A minibinder for a bacterial heme-binding protein

The binder covers a surface of this bacterial heme-binding protein that is built from helices, loops and a little strand. One part is largely nonpolar, with leucine, isoleucine, valine and proline side chains set among glycines. The other is more polar, with glutamines, a serine and several charged groups.

Target sequence: MSRLTYWLAPLLLVLATPAAAAPPLKTQLTQRSVLNLAAAKRIAAAAEDKARADGLNVAIAIVDEAGRLLHFQRMDGSPNSSVEVAIGKAVHAANYRRDTAFHQKLLGDGNLVVLGLPGITPIEGGVRLLLGDQVIGGIGVSGAQAAQDGVVAQAGADLLHD

Starting binder sequence: GLTDAEEKRRNLTKLARIRQGHYFAQIDLSQALNSDKPSPGSNKETLKFFLTLQKLMNSVDTKYLSEDQQKELEGYKAYMAKAIEIQKGL

Computed backbone of the complex, before any changes:
Amino acid sequence: MSRLTYWLAPLLLVLATPAAAAPPLKTQLTQRSVLNLAAAKRIAAAAEDKARADGLNVAIAIVDEAGRLLHFQRMDGSPNSSVEVAIGKAVHAANYRRDTAFHQKLLGDGNLVVLGLPGITPIEGGVRLLLGDQVIGGIGVSGAQAAQDGVVAQAGADLLHD
Amino acid sequence: GLTDAEEKRRNLTKLARIRQGHYFAQIDLSQALNSDKPSPGSNKETLKFFLTLQKLMNSVDTKYLSEDQQKELEGYKAYMAKAIEIQKGL
Repeated sequence: MSRLTYWLAPLLLVLATPAAAAPPLKTQLTQRSVLNLAAAKRIAAAAEDKARADGLNVAIAIVDEAGRLLHFQRMDGSPNSSVEVAIGKAVHAANYRRDTAFHQKLLGDGNLVVLGLPGITPIEGGVRLLLGDQVIGGIGVSGAQAAQDGVVAQAGADLLHD
Repeated sequence: GLTDAEEKRRNLTKLARIRQGHYFAQIDLSQALNSDKPSPGSNKETLKFFLTLQKLMNSVDTKYLSEDQQKELEGYKAYMAKAIEIQKGL
């Protein structure tokens, strides 16, 4: 009187479908635009022009999407500390996909966890380089007050708004 | 509650945050002092950061710090008090 349980197991095995094959690995690659040196130089020149117009002496760093340095220039008269700080601001903007001013505001509002984030530079003057919604790099500016550095960095980044 | 080991780690974490914050505070203050044309927006965020960092410094339970770490923290507190005074004058 227990013959029904034996027949159900074989039927389920017959109806099993094979698992779908994984797509080829090459279809799992992302294509993206990358910032080249010529574009980095033009962005830095626009930032330098803004710095000169405002009477500022700054360091300007351009990094790619991975935060690796593409171009660096230092105006005469910029403080020695501006070198590392400009690079850090550029790297932050690329890595966190947020302008450094965003994290500066979080920190000023009491979010102390910002100080423990790896590779953070939470001082305005780092701006994302955007192609549409895509972060393709970062620009970092240091040598004046943080908000002035931010205005200079934004002037470079604005070249990508068309 | 937290164990004594957890309290020690919490306070040493605060000191690590303070070290990093002090580094950025030196940059912010130096940039403010080097500017002939200060920006009011930047001054507000810098002062908020300094006040936030000062609160963190004052929250450390120094019984979990070595004598050298306590001297280090006192140096940071002295610097921050002066930095706040300077920043308010800008």

The 90-residue binder meets this surface with two helices and the loop between them. All structures and binding effects described here come from prediction, and none has been measured. Each trial mutates the working design, meaning the best variant so far, and is compared with it.

Trial 1. K48T, in helix 2 of the binder, is far inferior to the starting design by the score. The lysine lies against target G108 and forms a salt bridge with D109, although it is also near the like charge of K105. With threonine, the binder cannot be placed reliably. A short, neutral side chain presumably lacks the reach and charge that help hold the starting design here.

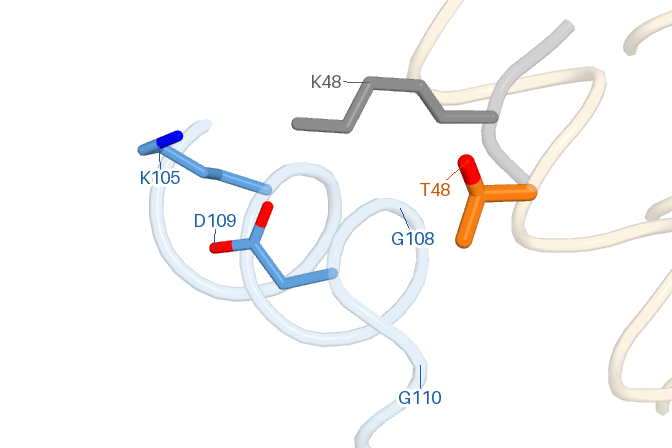
Binder mutation K48T, with the old side chain in gray, the new one in orange, and target K105, G108, D109 and G110 in blue. Only one of the repeated predictions is pictured each time, with dashes for its possible hydrogen bonds; the text follows the consensus of the predictions, so the two can differ.

Trial 2. Making K48S and T52I together in helix 2 gives a design that is inferior by the score. Serine cannot form the lysine's salt bridge, and isoleucine lacks the hydroxyl with which binder T52 hydrogen bonds to the backbone of target G108. Either loss could matter, but the two cannot be separated, and the variant's position on the target is uncertain.

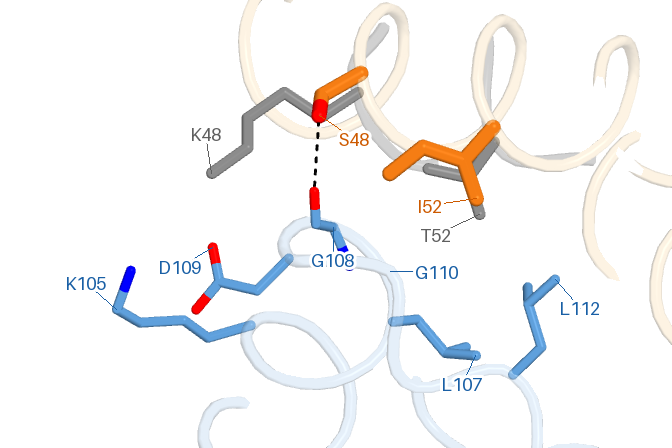
Binder mutations K48S and T52I, shown with target K105, L107, G108, D109 and L112.

Trial 3. By the score, F49R in helix 2 is far inferior. The phenylalanine rests against target L107, whereas the arginine variant has no well-defined binding mode. The likely difficulty is that a charged group is costly to bury against a leucine.

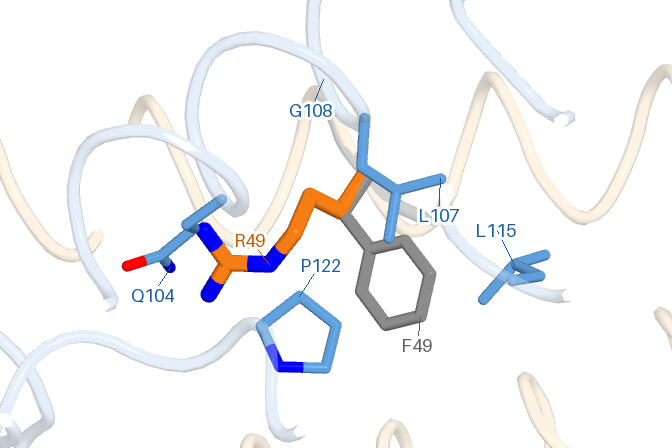
The F49R variant laid onto the earlier design's pose, near target Q104, L107, L115 and P122.

Trial 4. T52N, in helix 2, is far superior by the score and becomes the working design. Threonine hydrogen bonds to the backbone of target G108 and touches L112. Asparagine keeps both contacts, adds a hydrogen bond to the L107 backbone and reaches G110. Its longer, amide-tipped side chain seems well matched to this stretch of main chain. Elsewhere, binder F24 gains contact with target L115, and binder K48 no longer sits close to target K105.

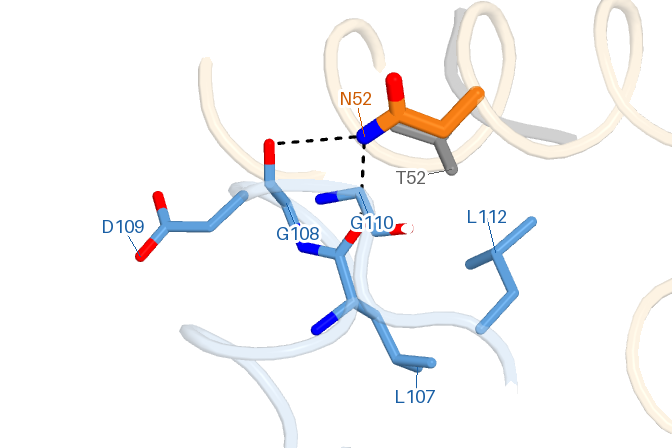
Binder mutation T52N beside target L107, G108, D109, G110 and L112.

Trial 5. At the same position, N52Y proves far inferior by the score. The prediction no longer settles on a dependable placement. A bulky ring probably cannot reproduce the amide's hydrogen bonds to the backbone of target L107 and G108, and it may crowd the site. N52 stays.

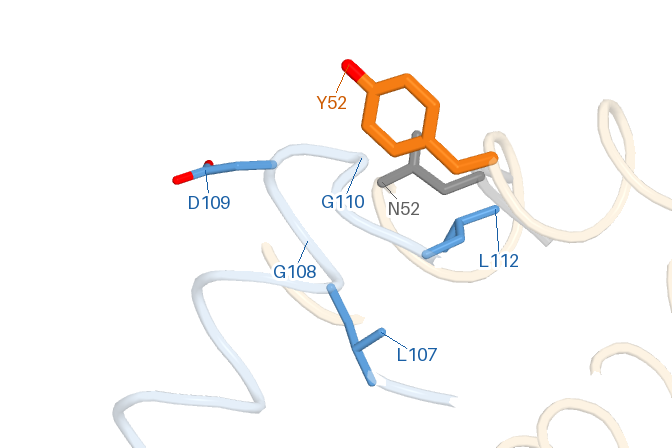
Binder mutation N52Y, with target residues L107 to G110 and L112.

Trial 6. The helix 2 pair F49Y and L53Q is far inferior by the score. Binder F49 sits against target L107 and L112, while L53 only grazes L112 and L115. The variant's geometry is too uncertain to interpret. Both mutations bring polar groups to a patch of leucines, a plausible penalty, but neither can be blamed individually.

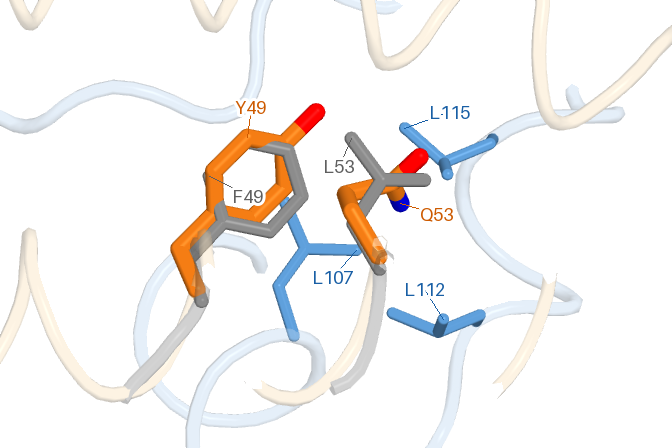
The F49Y and L53Q variant laid onto the earlier design's pose, with target L107, L112 and L115.

Trial 7. Q31E, in helix 1, leaves the score about level and is not kept. The glutamine hydrogen bonds to target S142 and touches A144. Glutamate keeps the S142 bond and gains a salt bridge with K89, but also approaches the negative D149. Attraction and repulsion may roughly cancel in this region of mixed charge.

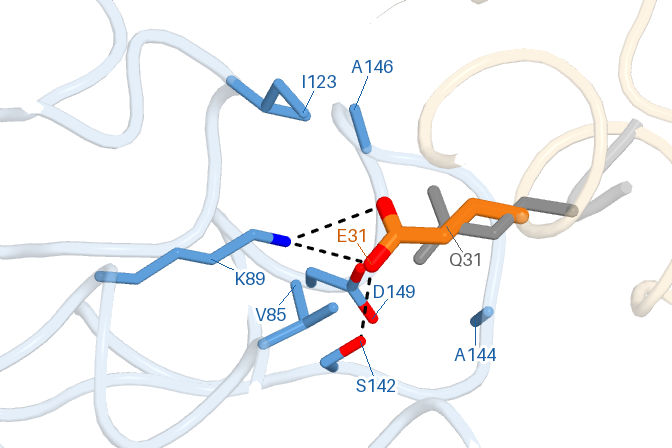
Binder mutation Q31E among target K89, S142, A144 and D149.

Trial 8. With N43Y in helix 2, the score is essentially unchanged, so the asparagine remains. Tyrosine preserves the hydrogen bond to target Q145 and also lies against that residue. The position apparently has room for a larger side chain that can still hydrogen bond.

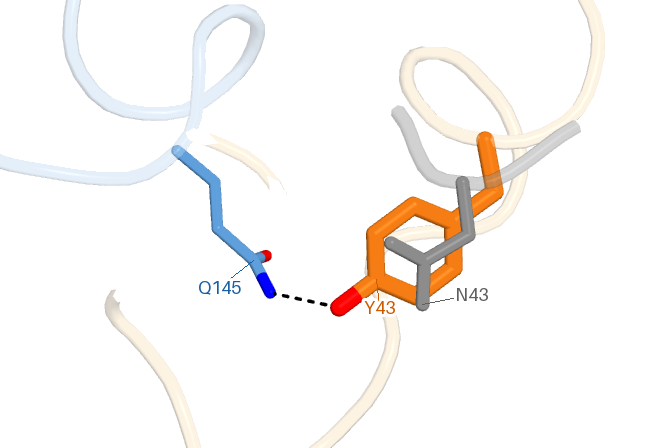
Binder mutation N43Y next to target Q145.

Trial 9. P38L, in the binder's connecting loop, is far inferior by the score. Both proline and leucine merely brush target Q145, so direct contact explains little. However, binder S35 and S39 lose their packing against Q145, and Q31 loses its contact with target A144. Proline restricts the backbone, and it may hold the loop in a shape that presents its neighbours to the target.

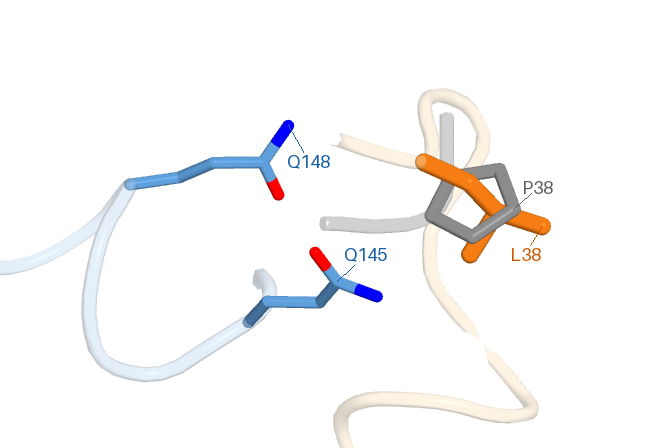
Binder mutation P38L, with target Q145 and Q148.

Trial 10. Back in helix 2, N43L comes out far inferior by the score. Leucine cannot make the asparagine's hydrogen bond to target Q145 and hardly reaches that residue, and neighbouring binder S42 stops packing there too. Since tyrosine keeps the bond and is tolerated, hydrogen bonding seems to matter more than size here.

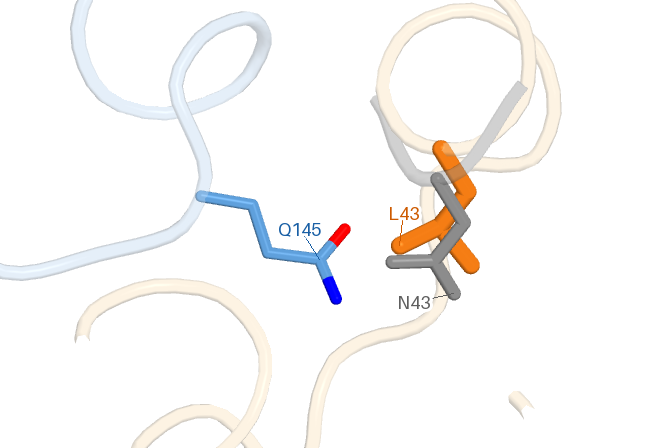
Binder mutation N43L alongside target Q145.

Trial 11. R17L, in helix 1, is superior by the score and joins N52 in the working design. Both side chains lie against target V113 and L115, but leucine does so without bringing a charge to a nonpolar surface, which probably accounts for the gain. Contacts also shift further along the helix, where binder Q31 exchanges its hydrogen bond to target S142 for bonds to K89 and D149.

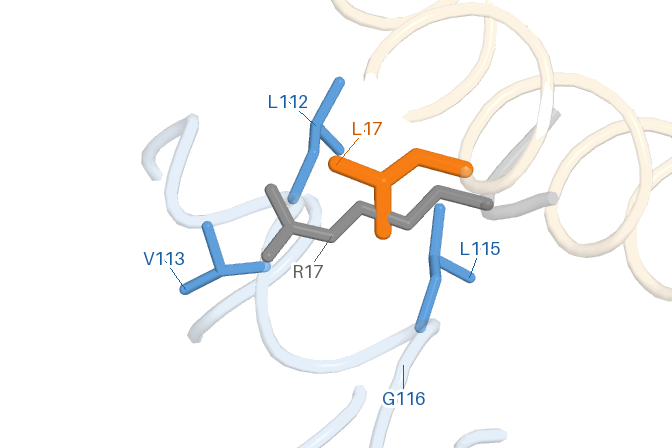
Binder mutation R17L near target L112, V113, L115 and G116.

Trial 12. By the score, T46N in helix 2 is superior, and it is carried forward. Threonine makes only glancing contact with target Q104, and asparagine is just as marginal against Q145. Elsewhere, binder K37 gains packing against target G55, S42 regains it against Q145, and Q31 returns to S142. The effect may be indirect, as the residue's own contacts do not explain it.

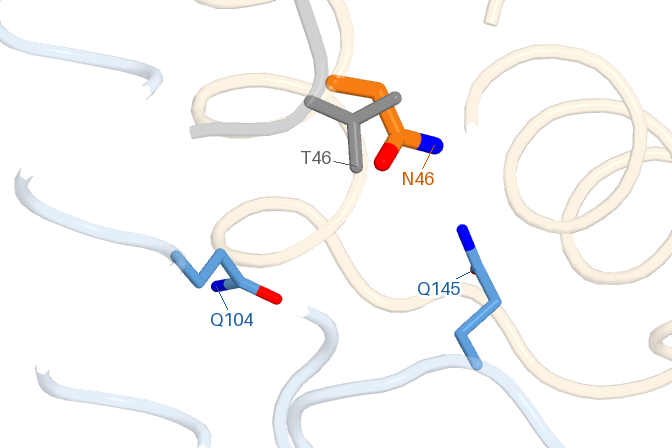
Binder mutation T46N, with target Q104 and Q145.

Trial 13. D28K, in helix 1, is inferior by the score. The aspartate is only lightly in touch with target I123, whereas lysine packs against it and hydrogen bonds to Q104. Yet binder S39 and N43 both lose their hydrogen bonds to target Q145, and K37 loses its contact with G55. The local gains seem to be outweighed by these losses around the binder's loop.

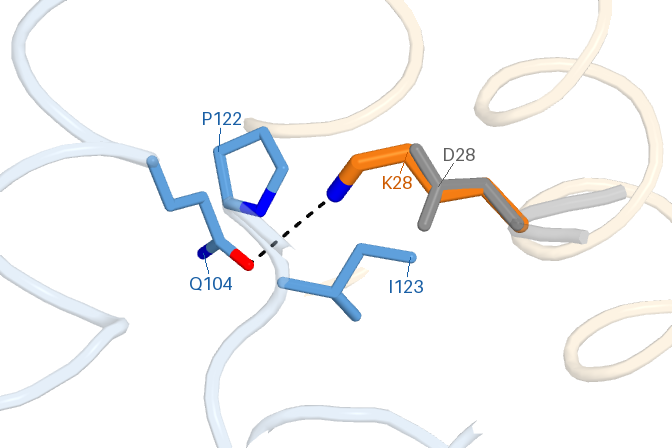
Binder mutation D28K beside target Q104, P122 and I123.

Trial 14. Together, Q20R in helix 1 and G41E in helix 2 are superior by the score, and both enter the working design. Arginine keeps the glutamine's contact with target L115 and adds hydrogen bonds to the backbone of L115 and L117. Where glycine has no consistent contact, glutamate lies against target A147, though close to the like charge of E124. The arginine's bonds are an appealing explanation, but neither mutation is tested alone.

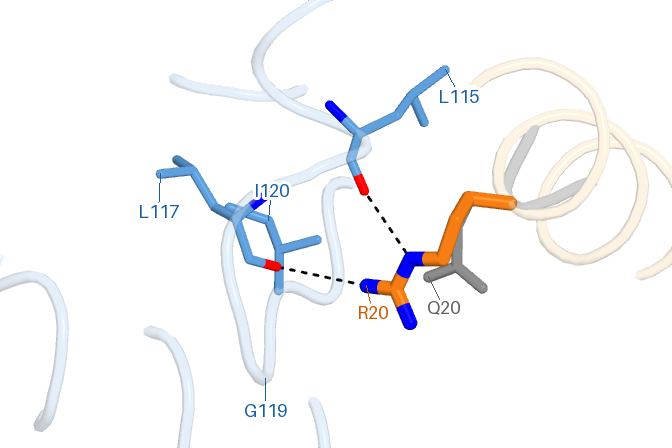
Binder mutation Q20R, with target L115, L117, G119 and I120.

Trial 15. F49W, in helix 2, scores about the same as the working design and is not adopted. Tryptophan keeps the contact with target L107 but gives up L112. Binder L53 now packs against that leucine, and K48 forms a salt bridge with target D109. A larger, mostly nonpolar ring appears acceptable, without a predicted advantage.

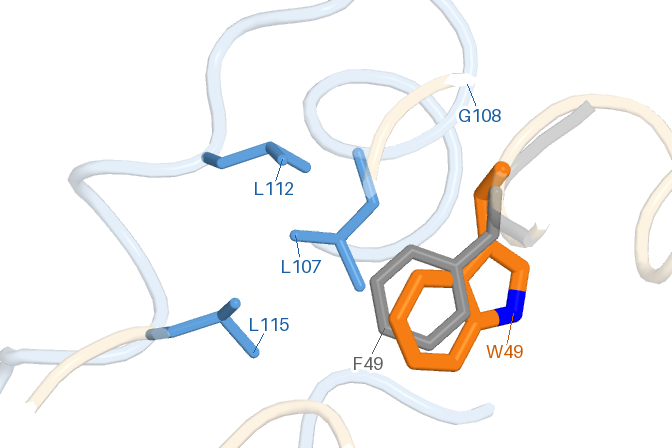
Binder mutation F49W among target L107, G108, L112 and L115.

Trial 16. L53V, in helix 2, makes no clear difference to the score, and leucine is retained. Either residue just skims target L112, and no other contacts change. This fits a peripheral position where a smaller nonpolar side chain serves equally well.

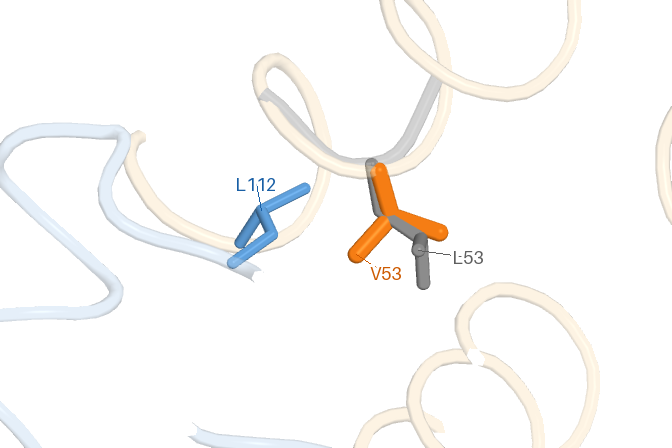
Binder mutation L53V next to target L112.

Trial 17. The score is about even for Q31T in helix 1, so glutamine stays. The shorter threonine loses the hydrogen bond to target S142 and has only faint contact with A144 and Q145. That bond therefore seems to add little to predicted binding.

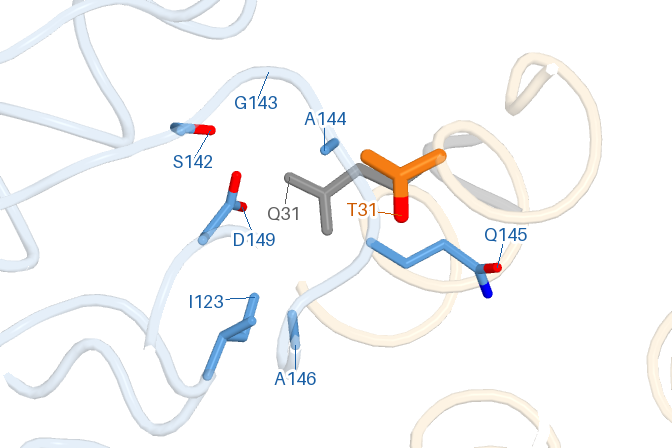
Binder mutation Q31T, with target I123, S142, A144, Q145 and D149.

Trial 18. S39N, in the binder's loop, is on a par with the working design by the score and is not kept. Both residues make a backbone hydrogen bond to target Q145 and lie against Q145 and Q148, although in the variant binder K37 and E41 lose their packing against target G55 and A147. A bond made through the main chain can survive a side-chain swap, which may explain the tolerance.

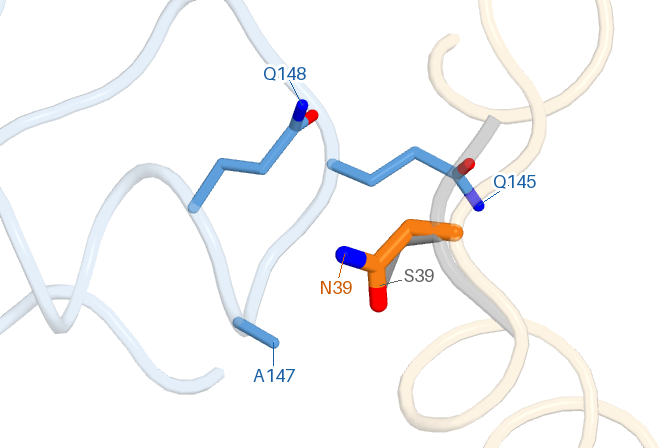
Binder mutation S39N near target Q145, A147 and Q148.

The best design overall is the one from trial 14. It carries R17L, Q20R, G41E, T46N and T52N, is far superior to the start by the score, and has a confidently predicted interface.

Final binder sequence: GLTDAEEKRRNLTKLALIRRGHYFAQIDLSQALNSDKPSPESNKENLKFFLNLQKLMNSVDTKYLSEDQQKELEGYKAYMAKAIEIQKGL

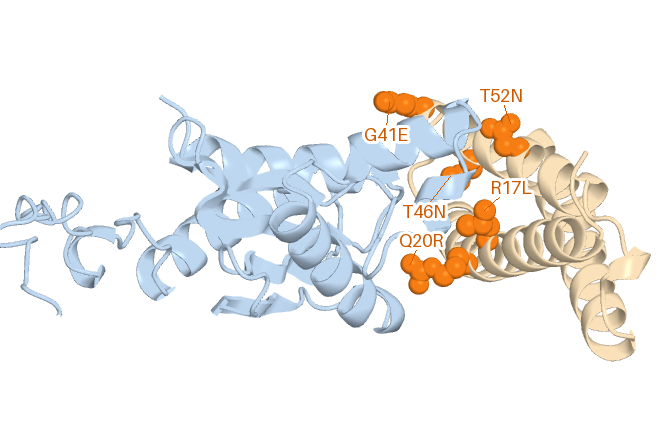
The whole final complex, with the target in pale blue, the binder in pale orange and the side chains that differ from the start as orange spheres.

Against this target, the predictions favor nonpolar side chains over the hydrophobic patch. Binder L17 covers target V113 and L115, and F49 covers L107 and L112, with tryptophan an acceptable substitute at 49. Binder F24, I27 and L56 extend this packing, F24 over target L115 and I120 to I123, although none of them is varied here.

The predictions also favor polar side chains that reach the target's backbone beside that patch. The clearest case is binder N52, which bonds to target L107 and G108. Binder R20 does similar work at L115 and L117, though its benefit is seen only together with E41. Around target Q145, the preferred binder keeps proline at 38, a hydrogen-bonding side chain at 43 and, for less clear reasons, asparagine at 46. Positions 31, 39 and 53 tolerate the conservative single changes tried.

The changes to avoid, by the same predictions, are arginine at 49, a bulky ring at 52, leucine at 38 or 43, and added polarity at 49 and 53 together. Shortening K48 is also disfavored, at least in the starting design. So is lysine at 28, whose new contacts come with a loss of hydrogen bonds to target Q145.